Residue replacements in a minibinder against mycothiol acetyltransferase

The target was mycothiol acetyltransferase from Pseudomonadota.

Target sequence: MTLHVLPVDYQNPTHRQALVMLLDAYAQDPMGGGEPLAQDVKARLCDDLAARTDAASFIAWLDKAPVGLVNCIEGYSTFKARPLMNIHDIAVLPGHRGTGVGQALLAAAEQHAKSRGCCKLTLEVLTGNSRALKSYLGFGFEPYALDPAAGQASFMQKWL

Starting binder sequence: QYDIDKPLTLEERKRYVTRMARLYPANKKVIKAIKDWLKENKDKEITYEDFYEKFMELYEKYK

The predicted pose of the binder on its target:
Amino acid sequence: MTLHVLPVDYQNPTHRQALVMLLDAYAQDPMGGGEPLAQDVKARLCDDLAARTDAASFIAWLDKAPVGLVNCIEGYSTFKARPLMNIHDIAVLPGHRGTGVGQALLAAAEQHAKSRGCCKLTLEVLTGNSRALKSYLGFGFEPYALDPAAGQASFMQKWL
Amino acid sequence: QYDIDKPLTLEERKRYVTRMARLYPANKKVIKAIKDWLKENKDKEITYEDFYEKFMELYEKYK
């Protein structure tokens, strides 16, 4: 069996079906929120992503089976005056974790970010997700902090 | 149930030149090279993976 990471064409029916399945499986995972995607999200997501100029997705295929997904959204680093690439979602099906799939997805996101002229990759990880945190540290991610004495940044939200 | 190995139609090949060039910002040399390769291979079956691998080879060569 051979693992291939390929960019998603949001208009290709096979790619769309795989992307929605993988993201929905992740949404139902405890580390992804524990609830399925809403039906209207499943119906519109790929069309919405296709309409963006800053979105890219990659799927890891083990032969013909989709086993992992990464969704990237390009952002901007004001301090560097360069783009950055945010890894919005990265998910590997439970039966395929710890087999190198996550690392292959990270490598594809990194290659894409470099081609876009990005100065860094960014992601959010739950501190209770020790497997993912260990994986990201091993890939070269580090906690964001300006002055270590001031602590680490928190990811915060306000619903509108 | 996923038909990832389906050969690309000629129309899909044209569409994917544009899509790949936007995903990986490609100059005129890369665009000409991938078009020439597609012309040389018009009678061969080319999958999405074949196209992507060749595009990336040419992108890295001429970027």

All structures and binding effects described here were computed, not measured.

1. The first trial made the replacement Met20Phe in the binder's first helix, where the methionine lay against target Pro7. The change was predicted to be beneficial, and this design became the parent. Phe20 kept the Pro7 contact, while binder Arg19 gained a hydrogen bond to the backbone of target Val8 and binder Asp5 packed against target Lys64. A flat aromatic ring is a good partner for proline, and it may have helped seat the helix.

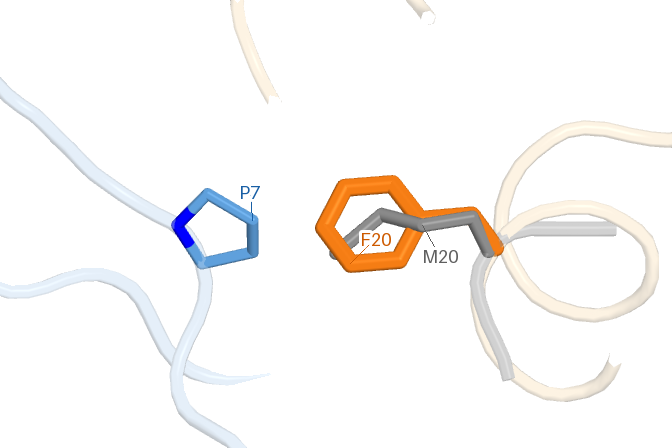
Met20Phe beside target Pro7, with the old side chain in gray, the new one in orange and target residues in blue. Here and below, any dashes link polar atoms that lie close in one sampled model; a bond that most other predictions lack is treated as absent in the text.

2. Next came Arg19Asn, in the same helix. The arginine lay across target Asp9 and hydrogen-bonded to the Val8 backbone. This replacement was predicted to be strongly deleterious, and the parent stayed. No reliable binding mode emerged. Asparagine is short and a poor helix former, but the contacts do not establish why the penalty was so large.

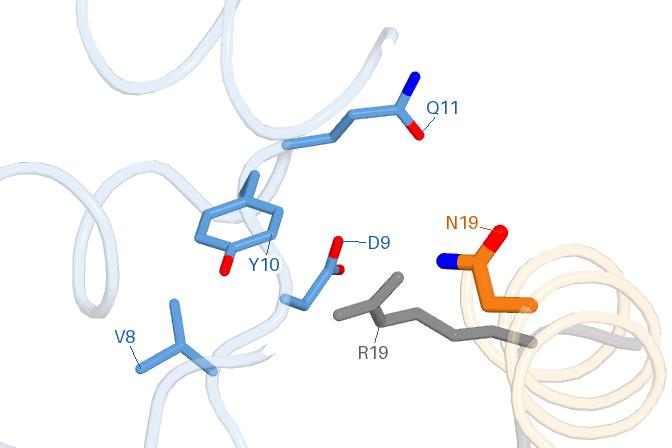
Arg19Asn with target Val8, Asp9, Tyr10 and Gln11.

3. Ile4Lys altered the binder's N-terminal loop, where the isoleucine rested on target Trp61 and Lys64. The prediction was strongly deleterious, with no convincing placement of the binder, and the lysine was dropped. Putting a positive charge on a largely hydrophobic patch, beside a target lysine, was probably unfavorable.

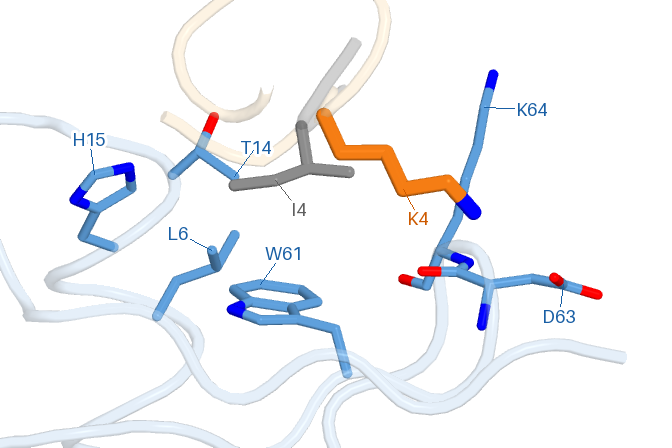
Ile4Lys superposed on the parent's pose, with target Leu6, Trp61, Asp63 and Lys64.

4. Phe20Tyr added a hydroxyl to the binder ring that sat on target Pro7. It was predicted to be severely deleterious, so Phe20 remained. The variant could not be placed with confidence. Since both methionine and phenylalanine had fitted here, the site may lack room or a hydrogen-bonding partner for a polar tip.

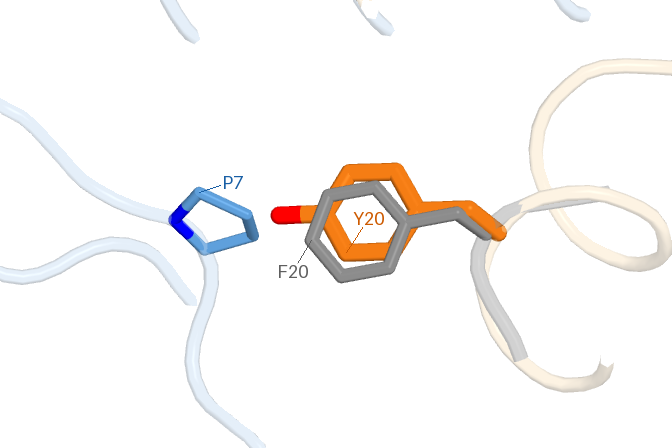
Phe20Tyr superposed on the parent's pose, next to target Pro7.

5. In the binder's third helix, Glu49Pro replaced a side chain that hydrogen-bonded to target His4 and packed against both His4 and Leu6. The predicted effect was neutral, and the parent was retained. Pro49 touched only Leu6. Elsewhere, binder Asp3 took over from Asp5 as the salt-bridge partner of target Lys64, and binder Ile4 reached Leu6. The His4 hydrogen bond thus seemed dispensable, and proline was probably tolerated because it fell near the start of the helix.

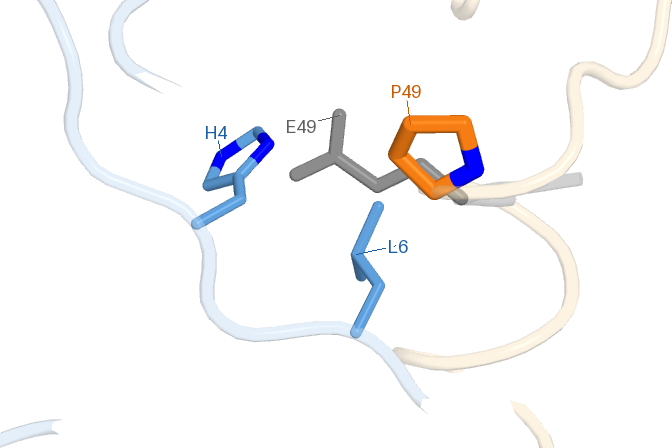
Glu49Pro with target His4 and Leu6.

6. Tyr2Val concerned a binder loop residue spread over target Thr14, Gln17 and Ala18 in a helix, and Trp61 and Pro66 in the neighboring strands. The replacement was predicted to be strongly deleterious and was not kept. No dependable complex was obtained. Valine is too short to span this surface, which probably accounted for part of the loss.

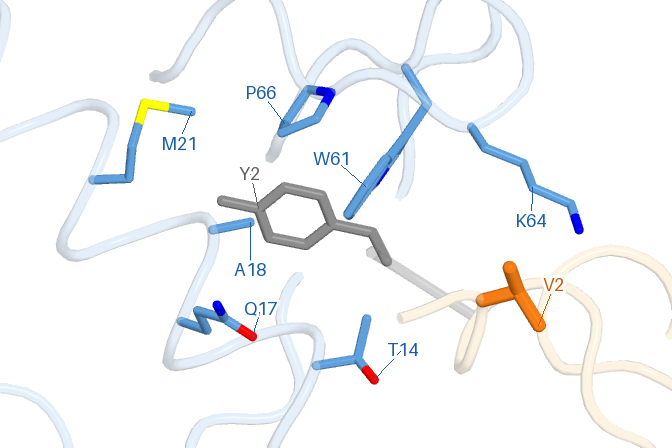
Tyr2Val superposed on the parent's pose, with target Thr14, Gln17, Ala18, Trp61 and Pro66.

7. Tyr24Phe removed a hydroxyl in the loop after the binder's first helix, where the tyrosine packed against target Ser115. This was predicted to be beneficial, and the variant became the parent, carrying Phe20 and Phe24. The new ring kept Ser115 and also reached target Phe58, while binder Met56 came into contact with target Gln111. Without its hydroxyl, the ring could presumably settle more easily against a nonpolar neighbor.

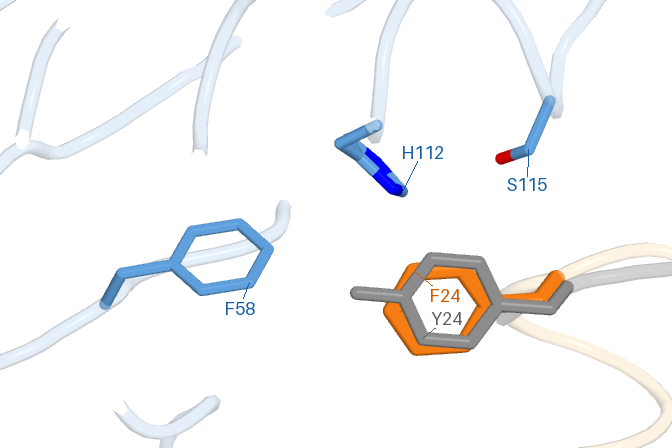
Tyr24Phe with target Phe58, His112 and Ser115.

8. Arg19Gly deleted the binder side chain that covered target Asp9 and bonded to the Val8 backbone. The trial was predicted to be neutral, leaving the parent unchanged. Gly19 made no persistent contact with the target, so the arginine apparently contributed little overall. Neither lost contacts nor poor helix formation readily explains the earlier asparagine result, since glycine shares both drawbacks, although the two were tried in different parents.

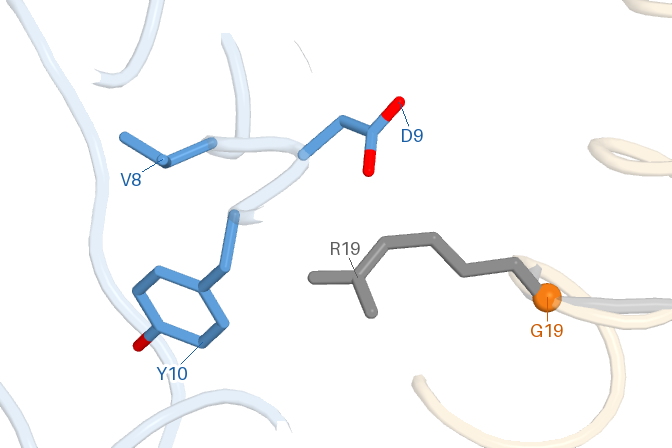
Arg19Gly with target Val8, Asp9 and Tyr10.

9. Tyr48Met changed a residue of the binder's third helix that packed against target Leu6, Pro7 and His15 and hydrogen-bonded to the Pro7 backbone. A strongly deleterious effect was predicted, and Tyr48 stayed. The binder had no well-defined position on the target. Methionine is hydrophobic but offers neither a rigid ring nor a hydroxyl, and either or both may have been needed.

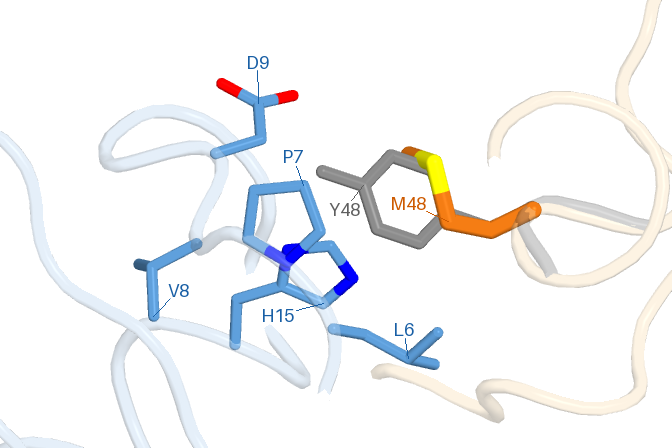
Tyr48Met superposed on the parent's pose, with target Leu6, Pro7 and His15.

10. Arg19Tyr put an aromatic residue where the binder's arginine met target Asp9 and the Val8 backbone. It was predicted to be beneficial, and Tyr19 joined Phe20 and Phe24 in the new parent. The tyrosine made the same contacts, packing on Asp9 and hydrogen-bonding to the Val8 backbone, so these alone do not explain the gain. A stiffer side chain may have made them at a lower cost in conformational freedom.

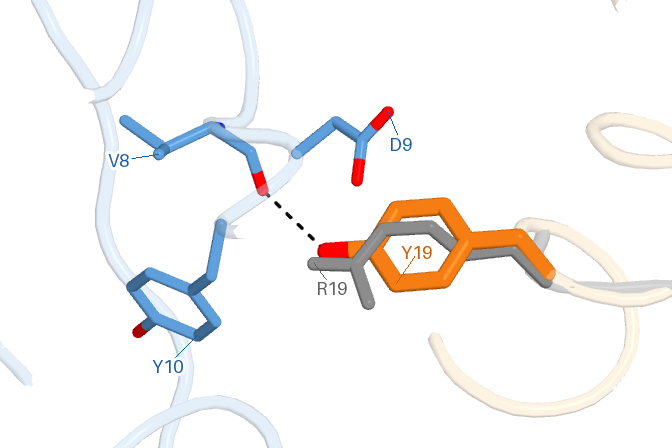
Arg19Tyr with target Val8, Asp9 and Tyr10.

11. Ile4Arg returned to the binder's N-terminal loop, where the isoleucine now touched target Leu6, Trp61 and Lys64. The replacement was predicted to be strongly deleterious and was discarded. Arg4 instead packed against target His4 and formed a salt bridge with target Asp63, while binder Tyr2 lost Gln17, Ala18 and Pro66 and moved onto Lys64. As with lysine, a long charged side chain seemed unsuited to the patch, and the salt bridge apparently could not make up for the disrupted packing.

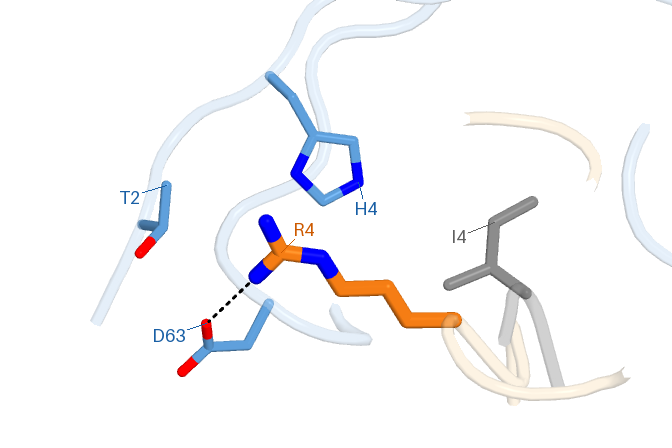
Ile4Arg with the parent superposed on the variant's pose, showing target Thr2, His4 and Asp63.

12. Tyr59Phe took the hydroxyl from a ring in the binder's third helix that lay on target Ser115. Here the prediction was neutral, and the parent kept its tyrosine. Phe59 preserved the Ser115 contact, although binder Phe24 lost a contact it had been making with target His112. The hydroxyl appeared to matter little.

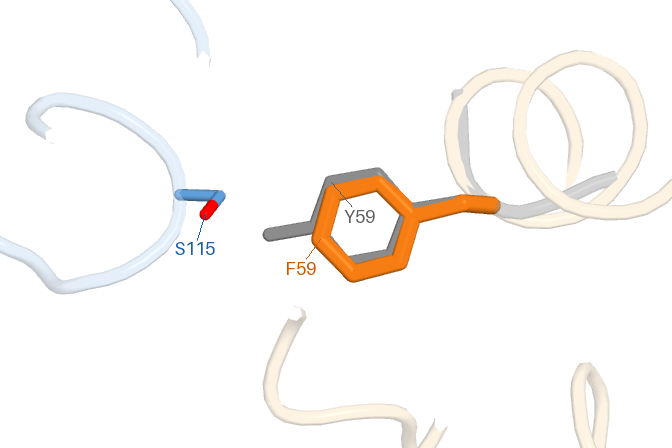
Tyr59Phe beside target Ser115.

13. Ile4Thr put a smaller, polar, still beta-branched residue at the binder position touching target Leu6, Trp61 and Lys64. This was predicted to be deleterious, though less so than lysine or arginine, and it was not carried forward. Thr4 retained only Trp61. It probably offered too little hydrophobic surface to fill the site, while avoiding the added burden of a charge.

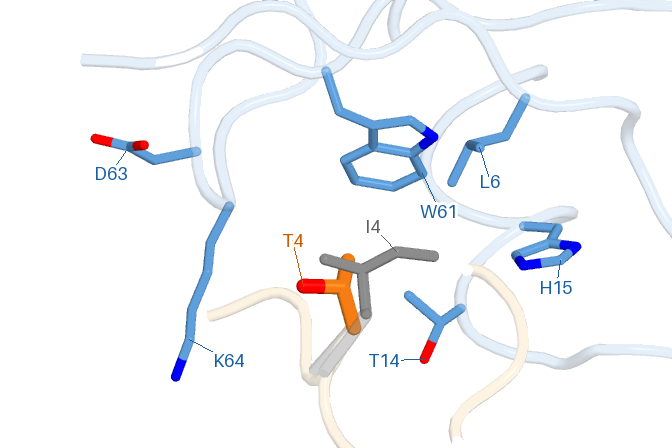
Ile4Thr with target Leu6, Trp61 and Lys64.

14. In the binder's first helix, Tyr16Arg replaced a ring that both packed against target Asp9 and hydrogen-bonded to it. The outcome was predicted to be strongly deleterious, and the parent stood. No credible docking arrangement was found. Arginine might have paired with an aspartate, but binder Arg15 already formed that salt bridge, and the tyrosine's shape probably mattered more than a further positive charge.

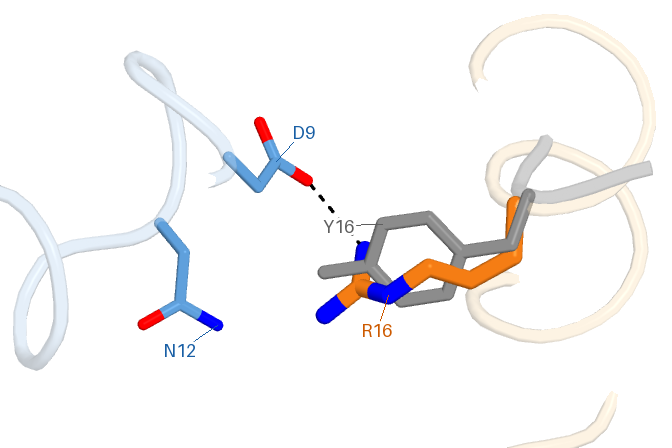
Tyr16Arg superposed on the parent's pose, with target Asp9 and Asn12.

15. Tyr2Gly removed the binder ring that spanned target Thr14, Gln17, Ala18, Trp61 and Pro66. It was predicted to be deleterious, so Tyr2 was retained. Gly2 only grazed Thr14 and Gln17. The likely cost was the loss of broad packing across the target's helix and strands.

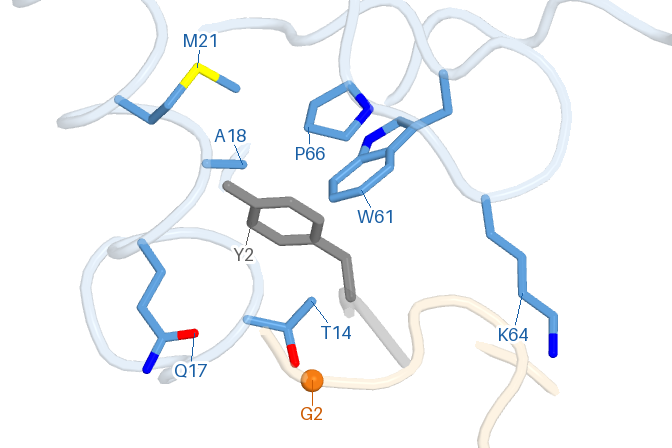
Tyr2Gly with target Thr14, Gln17, Ala18, Trp61 and Pro66.

16. Tyr2Val was tried again, now in the parent carrying Tyr19, Phe20 and Phe24, where the tyrosine covered the same target surface. Once more it was predicted to be strongly deleterious, and the parent was kept. Val2 touched only target Thr14, and binder Phe24 lost its contact with target His112. Because glycine had cost less, the missing ring cannot be the whole explanation. Valine's branching may also have constrained the loop unfavorably.

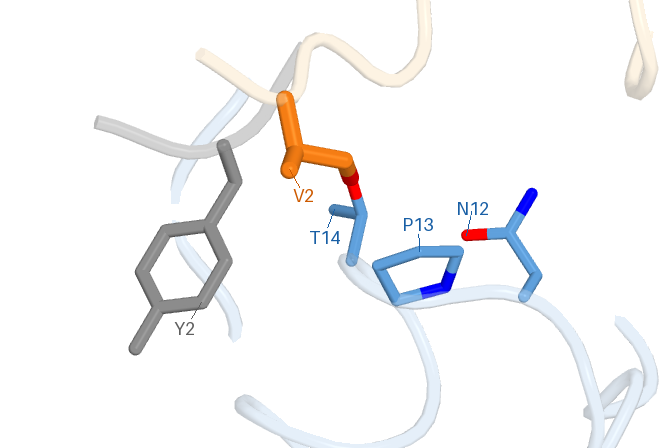
Tyr2Val with the parent superposed on the variant's pose, showing target Asn12, Pro13 and Thr14.

The best design overall came from trial 10 and combined Met20Phe, Tyr24Phe and Arg19Tyr. It was predicted to be far better than the starting binder, and its interface was modelled with confidence.

Final binder sequence: QYDIDKPLTLEERKRYVTYFARLFPANKKVIKAIKDWLKENKDKEITYEDFYEKFMELYEKYK

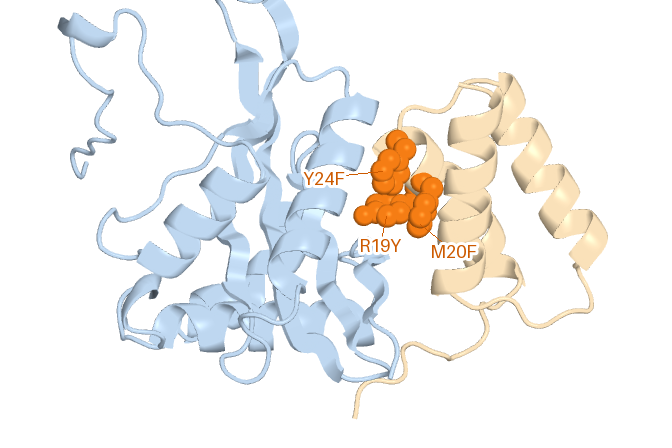
The final complex, with the target in pale blue, the binder in pale orange and the side chains that differ from the start as orange spheres.

The predictions favored a binder that covers the target's Leu6 to Asp9 stretch with aromatic side chains. On the binder, this meant Tyr48 to pack on Leu6 and Pro7 and bond to the backbone, Phe20 over Pro7, and Tyr16 and Tyr19 against Asp9. Binder Tyr52 and Arg15 also contacted this stretch but were not varied. Around target Trp61, the preference was for a large ring at binder position 2 and a hydrophobic residue such as isoleucine at position 4. Near target Phe58, His112 and Ser115, phenylalanine was favored over tyrosine at binder position 24. Binder positions 49 and 59 tolerated the replacements tried, and position 19 tolerated glycine.

The predictions disfavored shrinking binder Tyr2, putting positively charged or small polar residues at position 4, adding a hydroxyl to Phe20, placing asparagine at position 19, and trading Tyr16 or Tyr48 for the flexible side chains tried. Overall, they favored well-fitted rings and hydrophobic packing over added charge, with hydroxyls best placed where the target offers a hydrogen-bonding partner.